# Mutating a nanobody against a TfoX C-terminal domain protein

The target was a TfoX C-terminal domain-containing protein from Alphaproteobacteria, possibly just one domain of it.

Target sequence: MPSPVSTIRNLGPAMEAAFARVDINSAEELRDLGADAAYARLLENGQRPHFIGYYVIVMGLQGRPWNDCKGEEKKALRKRFDALKAAHMDVGLSELEKILDEIGVRR

Starting nanobody (VHH, 116 residues): EVKLVESGGGLVQPGGSLRLSCAASGSISGLYSMGWYRQTPGKQRDLVADIDNDGDIYYGDSVKGRFTISRDNTKNTVYLQMNSLKPEDTAVYYCYGLDPDMEEYWGQGTQVTVSS

Predicted complex (target, then binder):
């Protein structure tokens, strides 16, 4: 039987609901995708990016508590997180914002 | 239930300063992070500053060097010192917090206006 996303360490019902909105409905699916691909789906669906929300997934998939994420490992994950935002955050949400910018509604 | 209460907004001349505060209350035992976003009409909320439970601080690019986030000894209250204010800093400033389940909590917002 597929396990709920919330069986992964660090992840609770709110993260499970967020992943369900992007058709990630089991811990097995999330493990198969990996943290970066899964988080990219969240960003493309309009999830507000939070660095700690990203690295709790990375740590959870490793079976580690989120607060093990410190020092150089945390800095490296920050770079990965920033890259994910740059590559994926504007895909879905930017379509509307591009239209608004083109017609001069925003600065 | 978690409540976030901002204060300190207002009208200020370019080059001026303001200090915002945000107190978290209610049924929280601790937040993973607290911080500030700001929003102008028709745009999404933009990160201004975030401080996490390790004390690591992250700023939006447009405010680095001008704004300082800090947390007091209670860890449930954060401050945003805003110096060298520019007209483009005009926005509604929202305090936010994240709980252990990554739920977002938002204040009501406080208007900051930097007059031309």
């Amino acid at each position: 039987m597929p396990s709920p996303v919330s069986t992964i360490r660090n992840l609770g019902p709110a993260m499970e609901a967020a992943f369900a909105r992007v058709d990630i409905n089991s811990a097995e699916e999330l493990r198969d995708l990996g943290a970066d691909a899964a988080y990219a789906r969240l960003l493309e669906n309009g999830q507000r990016p939070h660095f700690i929300g990203y690295y709790v997934i990375v740590m959870g998939l490793q079976g580690r508590p989120w607060n093990d994420c410190k020092g150089e490992e945390k800095k490296a994950l920050r770079k990965r997180f920033d890259a994910l935002k740059a590559a994926h955050m504007d895909v879905g949400l930017s379509e509307l914002e591009k239209i608004l910018d083109e017609i001069g509604v925003r600065r | 239930e978690v409540k976030l209460v901002e204060s300190g907004g207002g009208l200020v001349q370019p080059g001026g300063s303001l200090r915002l505060s945000c107190a978290a209350s209610g049924s929280i035992s601790g937040l993973y992070s607290m911080g500030w976003y700001r929003q102008t009409p028709g745009k999404q909320r933009d990160l201004v500053a975030d401080i996490d439970n390790d004390g690591d601080i992250y700023y939006g690019d447009s405010v680095k060097g001008r704004f300082t986030i800090s947390r007091d000894n209670t860890k449930n209250t954060v401050y945003l010192q805003m110096n060298s204010l520019k007209p483009e800093d005009t926005a509604v400033y929202y305090c936010y917090g994240l709980d252990p389940d990554m739920e977002e909590y938002w204040g009501q917002g406080t208007q900051v206006t930097v007059s031309s």

Residues are numbered sequentially along each chain, not by an antibody scheme. The site was largely helical. On the target, Lys70, Lys74, Arg78 and Lys85 formed a basic stretch near the nanobody's CDR2 loop, while Ile52 and Trp66 offered a hydrophobic surface to CDR1. Target Arg48 and His50 met CDR3 and the framework, and CDR3 also reached the segment from Gly12 to Met15.

All structures and outcomes here were computer predictions of binding, not measurements. Each variant was made from the best design so far, called the baseline, and compared with it.

1. D52G removed the side chain of a CDR2 aspartate that formed a salt bridge with target Lys74. Predicted affinity decreased sharply, and the variant had no reliable binding pose. Losing the charge pair was a likely cause, although glycine could also have made the loop more flexible.

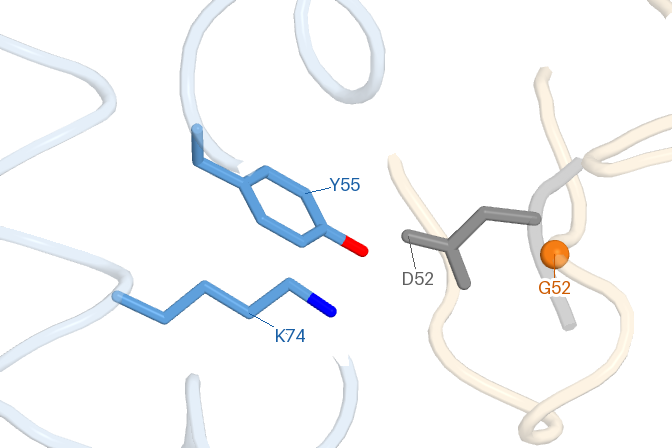
D52G is shown near target Tyr55 and Lys74, with the old side chain in gray, the new residue in orange and target residues in blue. These views use one predicted model apiece and draw its polar contacts as dashes; only those that persist from model to model count as bonds in the text.

2. D54N and Y58R changed CDR2 together. Asp54 had paired with target Lys70 and Lys74, and Tyr58 had rested against target Phe51 and Arg78. The predicted effect was strongly negative, leaving no trustworthy complex to inspect. Removing an acid and adding a base probably made the loop a poorer match for a positive surface, but the two contributions could not be separated.

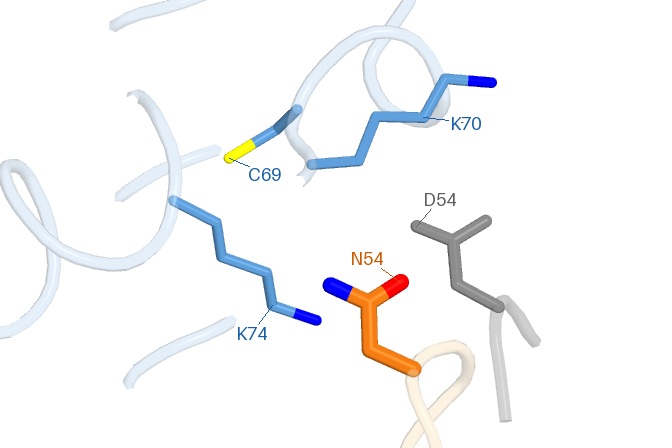
D54N is shown with target Cys69, Lys70 and Lys74.

3. Y32W enlarged a CDR1 aromatic residue that lay against target Ile52 and Trp66 and hydrogen-bonded to the latter. Predicted affinity was essentially unchanged, so the baseline stayed. Tryptophan touched both residues and reached target Val56, but the hydrogen bond disappeared, as did some packing by binder Met102 and Glu104. The gains and losses may have cancelled.

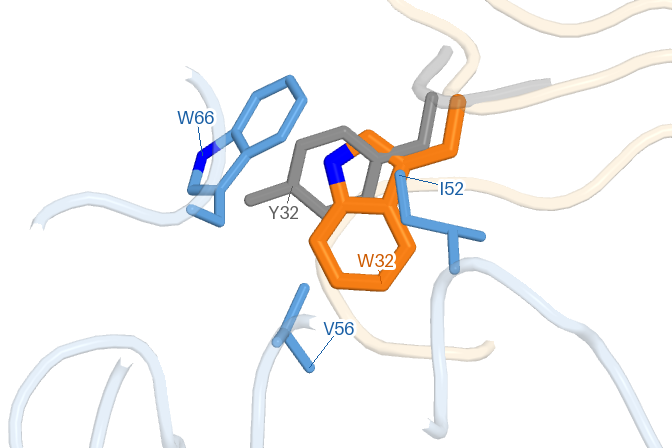
Y32W is shown with target Ile52, Val56 and Trp66.

4. D101T replaced a CDR3 aspartate that sat against target Gly12 and Ala14 and hydrogen-bonded to their backbone. The predicted effect was neutral, and the mutation was not kept. Threonine only grazed Ala14, which suggested that those hydrogen bonds brought little net benefit. Polar groups must give up contacts with water to bind, so an interface hydrogen bond can be close to an even trade.

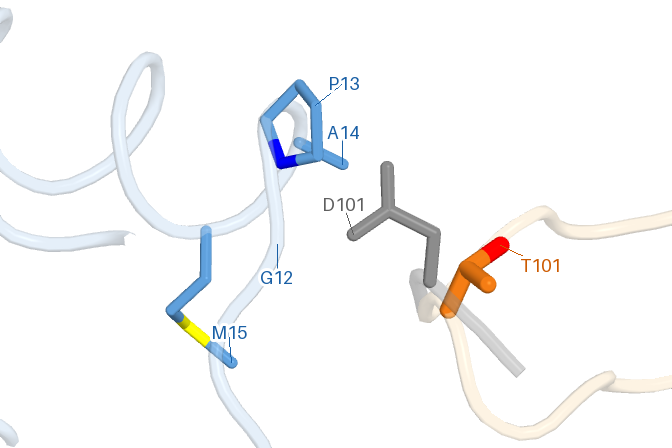
D101T is shown beside target residues Gly12 to Met15.

5. D56N swapped an acid for an amide at another CDR2 position salt-bridged to target Lys74. A large decrease in predicted affinity followed, and the nanobody could not be placed with confidence. Because asparagine is nearly the same size and shape as aspartate, the result pointed to the negative charge as the important feature.

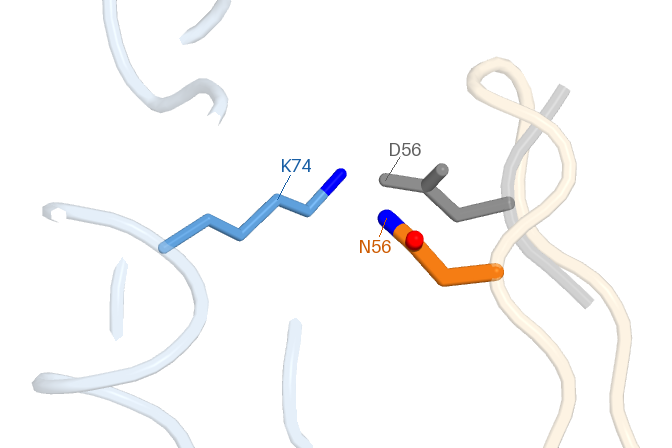
D56N is shown with target Lys74.

6. E104D shortened a CDR3 glutamate that lay against target Arg48 and His50, making a salt bridge with the first and a hydrogen bond with the second. Predicted affinity decreased, and no dependable pose emerged. The charge was preserved, so reach was the likely problem: with one methylene fewer, aspartate may have been unable to engage both partners.

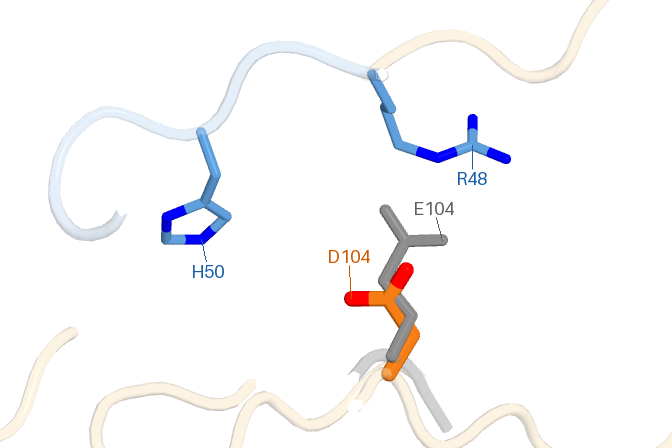
E104D is shown with target Arg48 and His50.

7. Y32L and M102H altered CDR1 and CDR3. Tyr32 had contacted target Ile52 and Trp66, while Met102 had nestled among target Met15, Ile52 and Gly53. Together they had a large negative predicted effect, and the binding geometry became uncertain. A polar histidine may have suited its mostly nonpolar surroundings poorly, or leucine may have fitted badly in place of the ring. Neither mutation was tested alone.

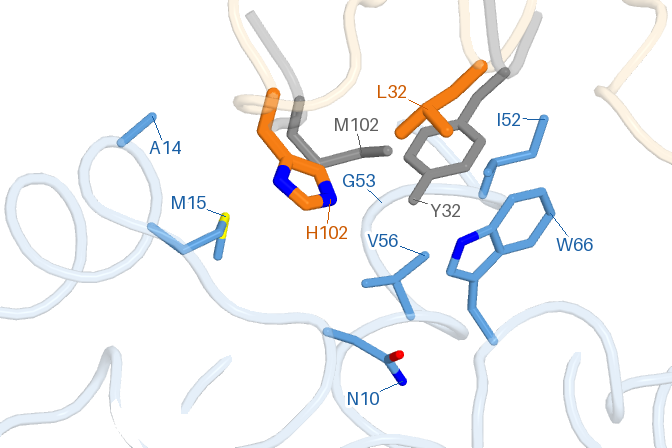
Y32L and M102H are shown with target residues including Met15, Ile52, Gly53 and Trp66.

8. E104R reversed the charge of the CDR3 residue that engaged target Arg48 and His50. Predicted affinity fell steeply, with no convincing pose. The mutation would have replaced a salt bridge with two arginines facing each other, so repulsion was a plausible explanation.

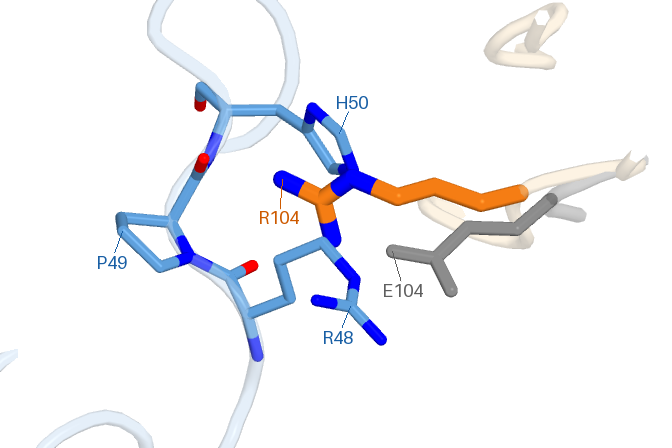
E104R is overlaid on the baseline pose beside target Arg48, Pro49 and His50.

9. Y32K and M102L revisited the tyrosine beside target Ile52 and Trp66 and the methionine beside target Met15, Ile52 and Gly53. Predicted affinity held about level, and the baseline was retained. Lys32 still touched Ile52 and Trp66, presumably through its long hydrocarbon stem, while Leu102 kept only the Met15 contact. Binder Glu104 lost its packing against target Arg48. In this pairing, neither a ring at position 32 nor methionine at 102 appeared essential.

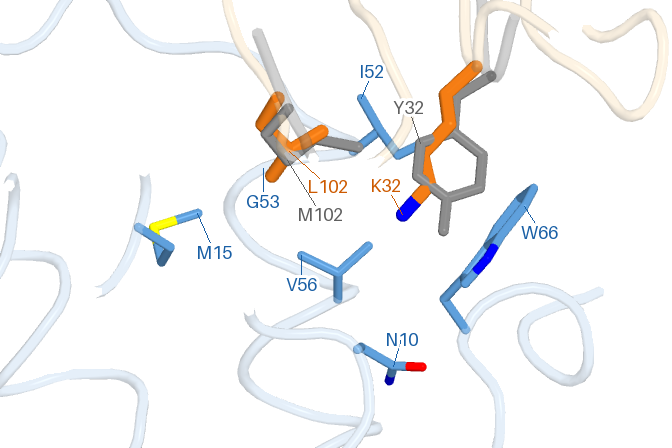
Y32K and M102L are shown with target residues including Met15, Ile52 and Trp66.

10. Y32F removed the hydroxyl from the CDR1 tyrosine hydrogen-bonded to target Trp66, and Y58K replaced the CDR2 ring lying against target Phe51 and Arg78. The predicted effect was strongly negative, and no reliable complex was obtained. Earlier variants had lost the position 32 hydrogen bond with little consequence, so the likelier cause was the new lysine near the target's basic stretch, though this variant did not isolate it.

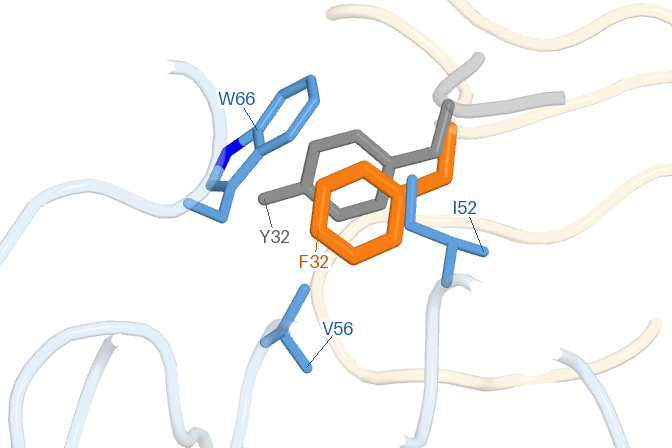
Y32F is shown with target Ile52, Val56 and Trp66.

11. D52K put a positive side chain in place of a CDR2 aspartate paired with target Lys74. Predicted affinity dropped far below the baseline, and the pose was unresolved. Repulsion may have contributed, but glycine had also been costly here, making loss of the aspartate the simplest explanation for both results.

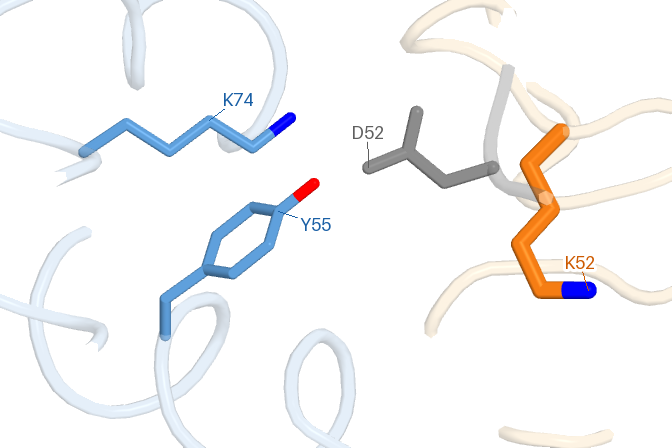
D52K is shown with target Tyr55 and Lys74.

12. Y32W was combined with D99T. Tyr32 had contacted target Ile52 and Trp66, whereas Asp99 in CDR3 had no consistent target partner. Predicted affinity increased, and this variant became the baseline. Trp32 kept both packing contacts and hydrogen-bonded to target Tyr55, while Thr99 only brushed Ile52. Binder Leu98 and Pro100 now met Ile52, and Pro100 also met Trp66, although binder Asn53 and Glu104 lost some packing. Since Y32W alone had been neutral, D99T seemed to matter, by itself or together with tryptophan, perhaps by letting CDR3 settle against the hydrophobic surface.

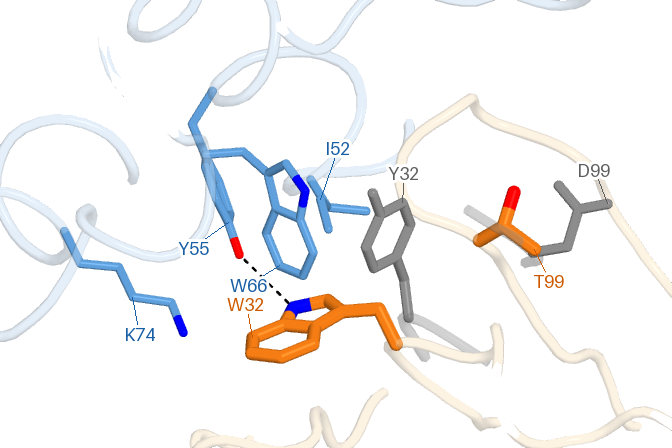
Y32W and D99T are shown with target Ile52, Tyr55, Trp66 and Lys74.

13. D54N and Y58L changed the CDR2 aspartate that bridged target Lys70 and Lys74 and the tyrosine that touched target Phe51 and Arg78. The result was a large decrease in predicted affinity, without a credible pose. Unlike variant 2, this pair added no basic residue. That cast more suspicion on the shared loss of Asp54, although both variants had also removed the tyrosine.

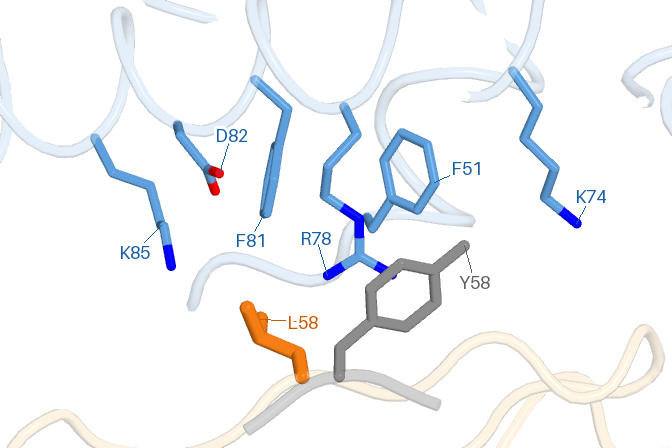
Y58L is shown with target residues including Phe51, Arg78 and Lys85.

14. Y58E and E103I added an acid to CDR2 and removed one from CDR3. Tyr58 had leaned on target Phe51 and Arg78, and Glu103 had only lightly touched target Ala14. The predicted effect was positive, and both mutations were carried forward. Glu58 gave up Phe51 but formed salt bridges with target Arg78 and Lys85, despite lying near the like charge of target Asp82. Ile103 made no steady contact. Among other shifts, binder Arg45 no longer sat close to target Arg48, and binder Leu98 lost contact with target Ile52. The new salt bridges offered a plausible explanation, but a contribution from E103I could not be excluded.

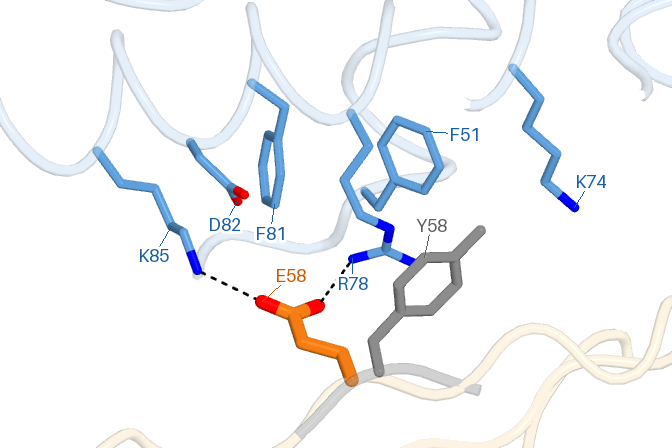
Y58E is shown with target residues including Phe51, Arg78, Asp82 and Lys85.

15. L98G and D101N both lay in CDR3, where Leu98 had rested on target His50 and Asp101 had hydrogen-bonded to the backbone of target Gly12. There was no appreciable change in predicted affinity, and neither mutation was kept. Gly98 had no stable target contact, Asn101 just skimmed target Ala14, and binder Met102 lost some packing. Compensation may have come from a new hydrogen bond between framework Tyr37 and target His50, and from binder Asp54 packing against target Lys70.

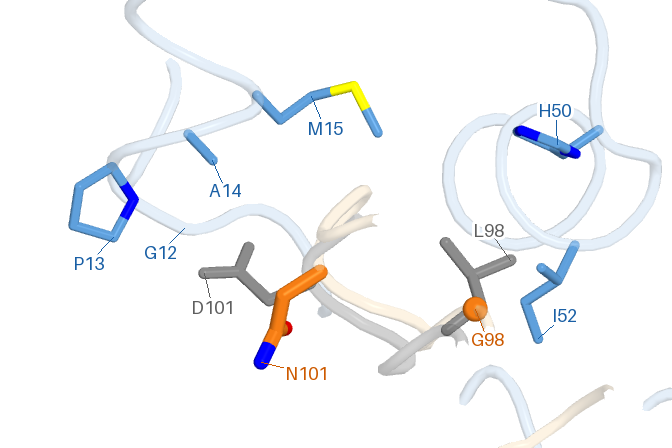
L98G and D101N are shown with target Gly12 to Met15, His50 and Ile52.

16. L98V placed a shorter, beta-branched side chain at the CDR3 position touching target His50. Predicted affinity increased, making this the new baseline. Valine kept the His50 contact, and binder Asp101 gained backbone hydrogen bonds to target Ala14 and Met15. Binder Tyr37 and Met102 lost their packing against target His50 and Ile52, respectively. Valine may have favored a better-fitting loop shape, but given the earlier tolerance for replacing Asp101, the contacts did not fully explain the gain.

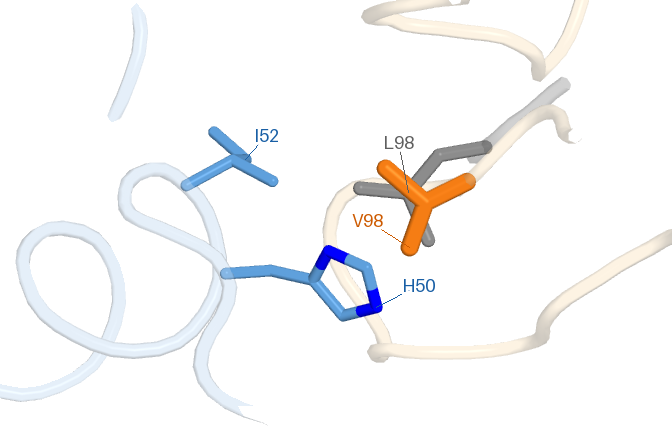
L98V is shown with target His50 and Ile52.

17. D56Y and E104T replaced acids in CDR2 and CDR3. In this baseline, Asp56 formed salt bridges with target Lys74 and Arg78, while Glu104 engaged target Arg48 and His50. The predicted effect was heavily negative, and no pose could be trusted. Both positions had already been sensitive to single mutations, so lost charge pairing at either could have been responsible.

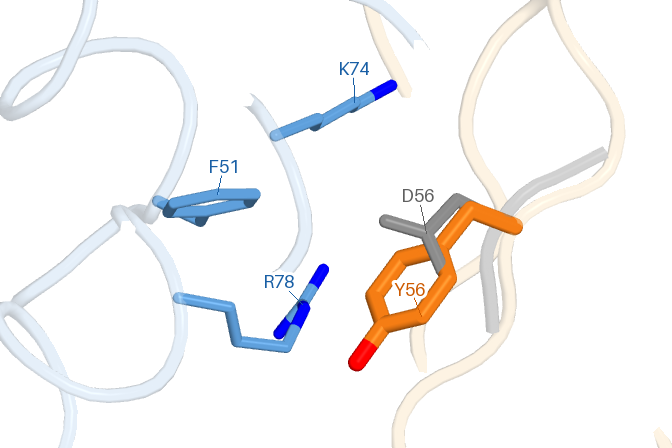
D56Y is overlaid on the baseline pose beside target Phe51, Lys74 and Arg78.

18. D54K reversed the CDR2 charge facing target Lys70 and Lys74, and D101L replaced the CDR3 aspartate hydrogen-bonded to the backbone of target Gly12, Ala14 and Met15. Predicted affinity decreased greatly, leaving the complex poorly defined. A lysine facing two lysines was the stronger suspect, since position 101 had accepted other residues. Those had been small and polar, however, so leucine may have added its own penalty.

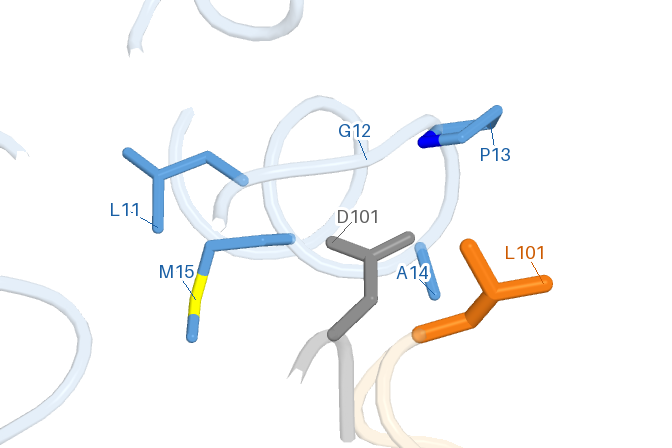
D101L is shown beside target residues Leu11 to Met15.

The best design overall was variant 16, carrying Y32W, Y58E, L98V, D99T and E103I. Its predicted affinity was far higher than that of the starting nanobody, and its interface was modelled with confidence.

Final sequence: EVKLVESGGGLVQPGGSLRLSCAASGSISGLWSMGWYRQTPGKQRDLVADIDNDGDIEYGDSVKGRFTISRDNTKNTVYLQMNSLKPEDTAVYYCYGVTPDMIEYWGQGTQVTVSS

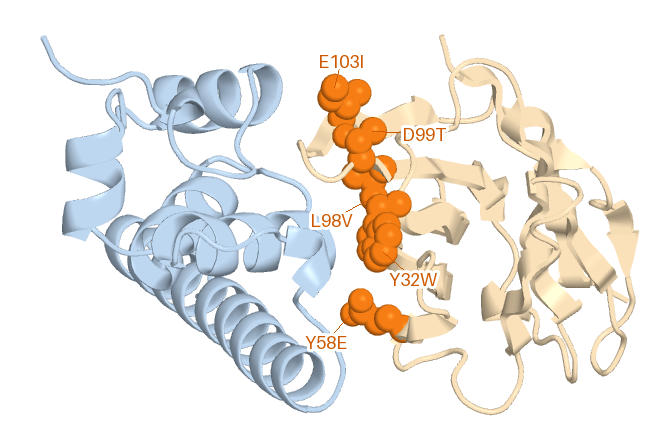
The final complex is shown with the target in pale blue, the binder in pale orange and the side chains that differ from the start as orange spheres.

Above all, the predictions favored an acidic CDR2 against this target. Binder Asp52, Asp54 and Asp56 gathered around target Lys74 and also reached Lys70 and Arg78, and every variant that replaced one of these aspartates lost much of its predicted affinity. Binder Glu58, introduced alongside Ile103, extended the network to target Lys85. The other apparent anchor was binder Glu104, where both negative charge and length seemed necessary to engage target Arg48 and His50. Binder Tyr37, Tyr96 and Trp106 supplied packing around that pair.

Elsewhere, the predictions favored binder Trp32 together with Thr99, with Trp32 and Pro100 covering target Ile52 and Trp66, and a compact Val98 against target His50. Binder position 101 tolerated small polar residues, and position 102 accepted hydrophobic methionine or, alongside Lys32, leucine. The changes to avoid, according to the predictions, were neutralizing the CDR2 aspartates, shortening Glu104, combining Leu32 with His102, and placing positive charge at binder positions 52, 54, 58 or 104.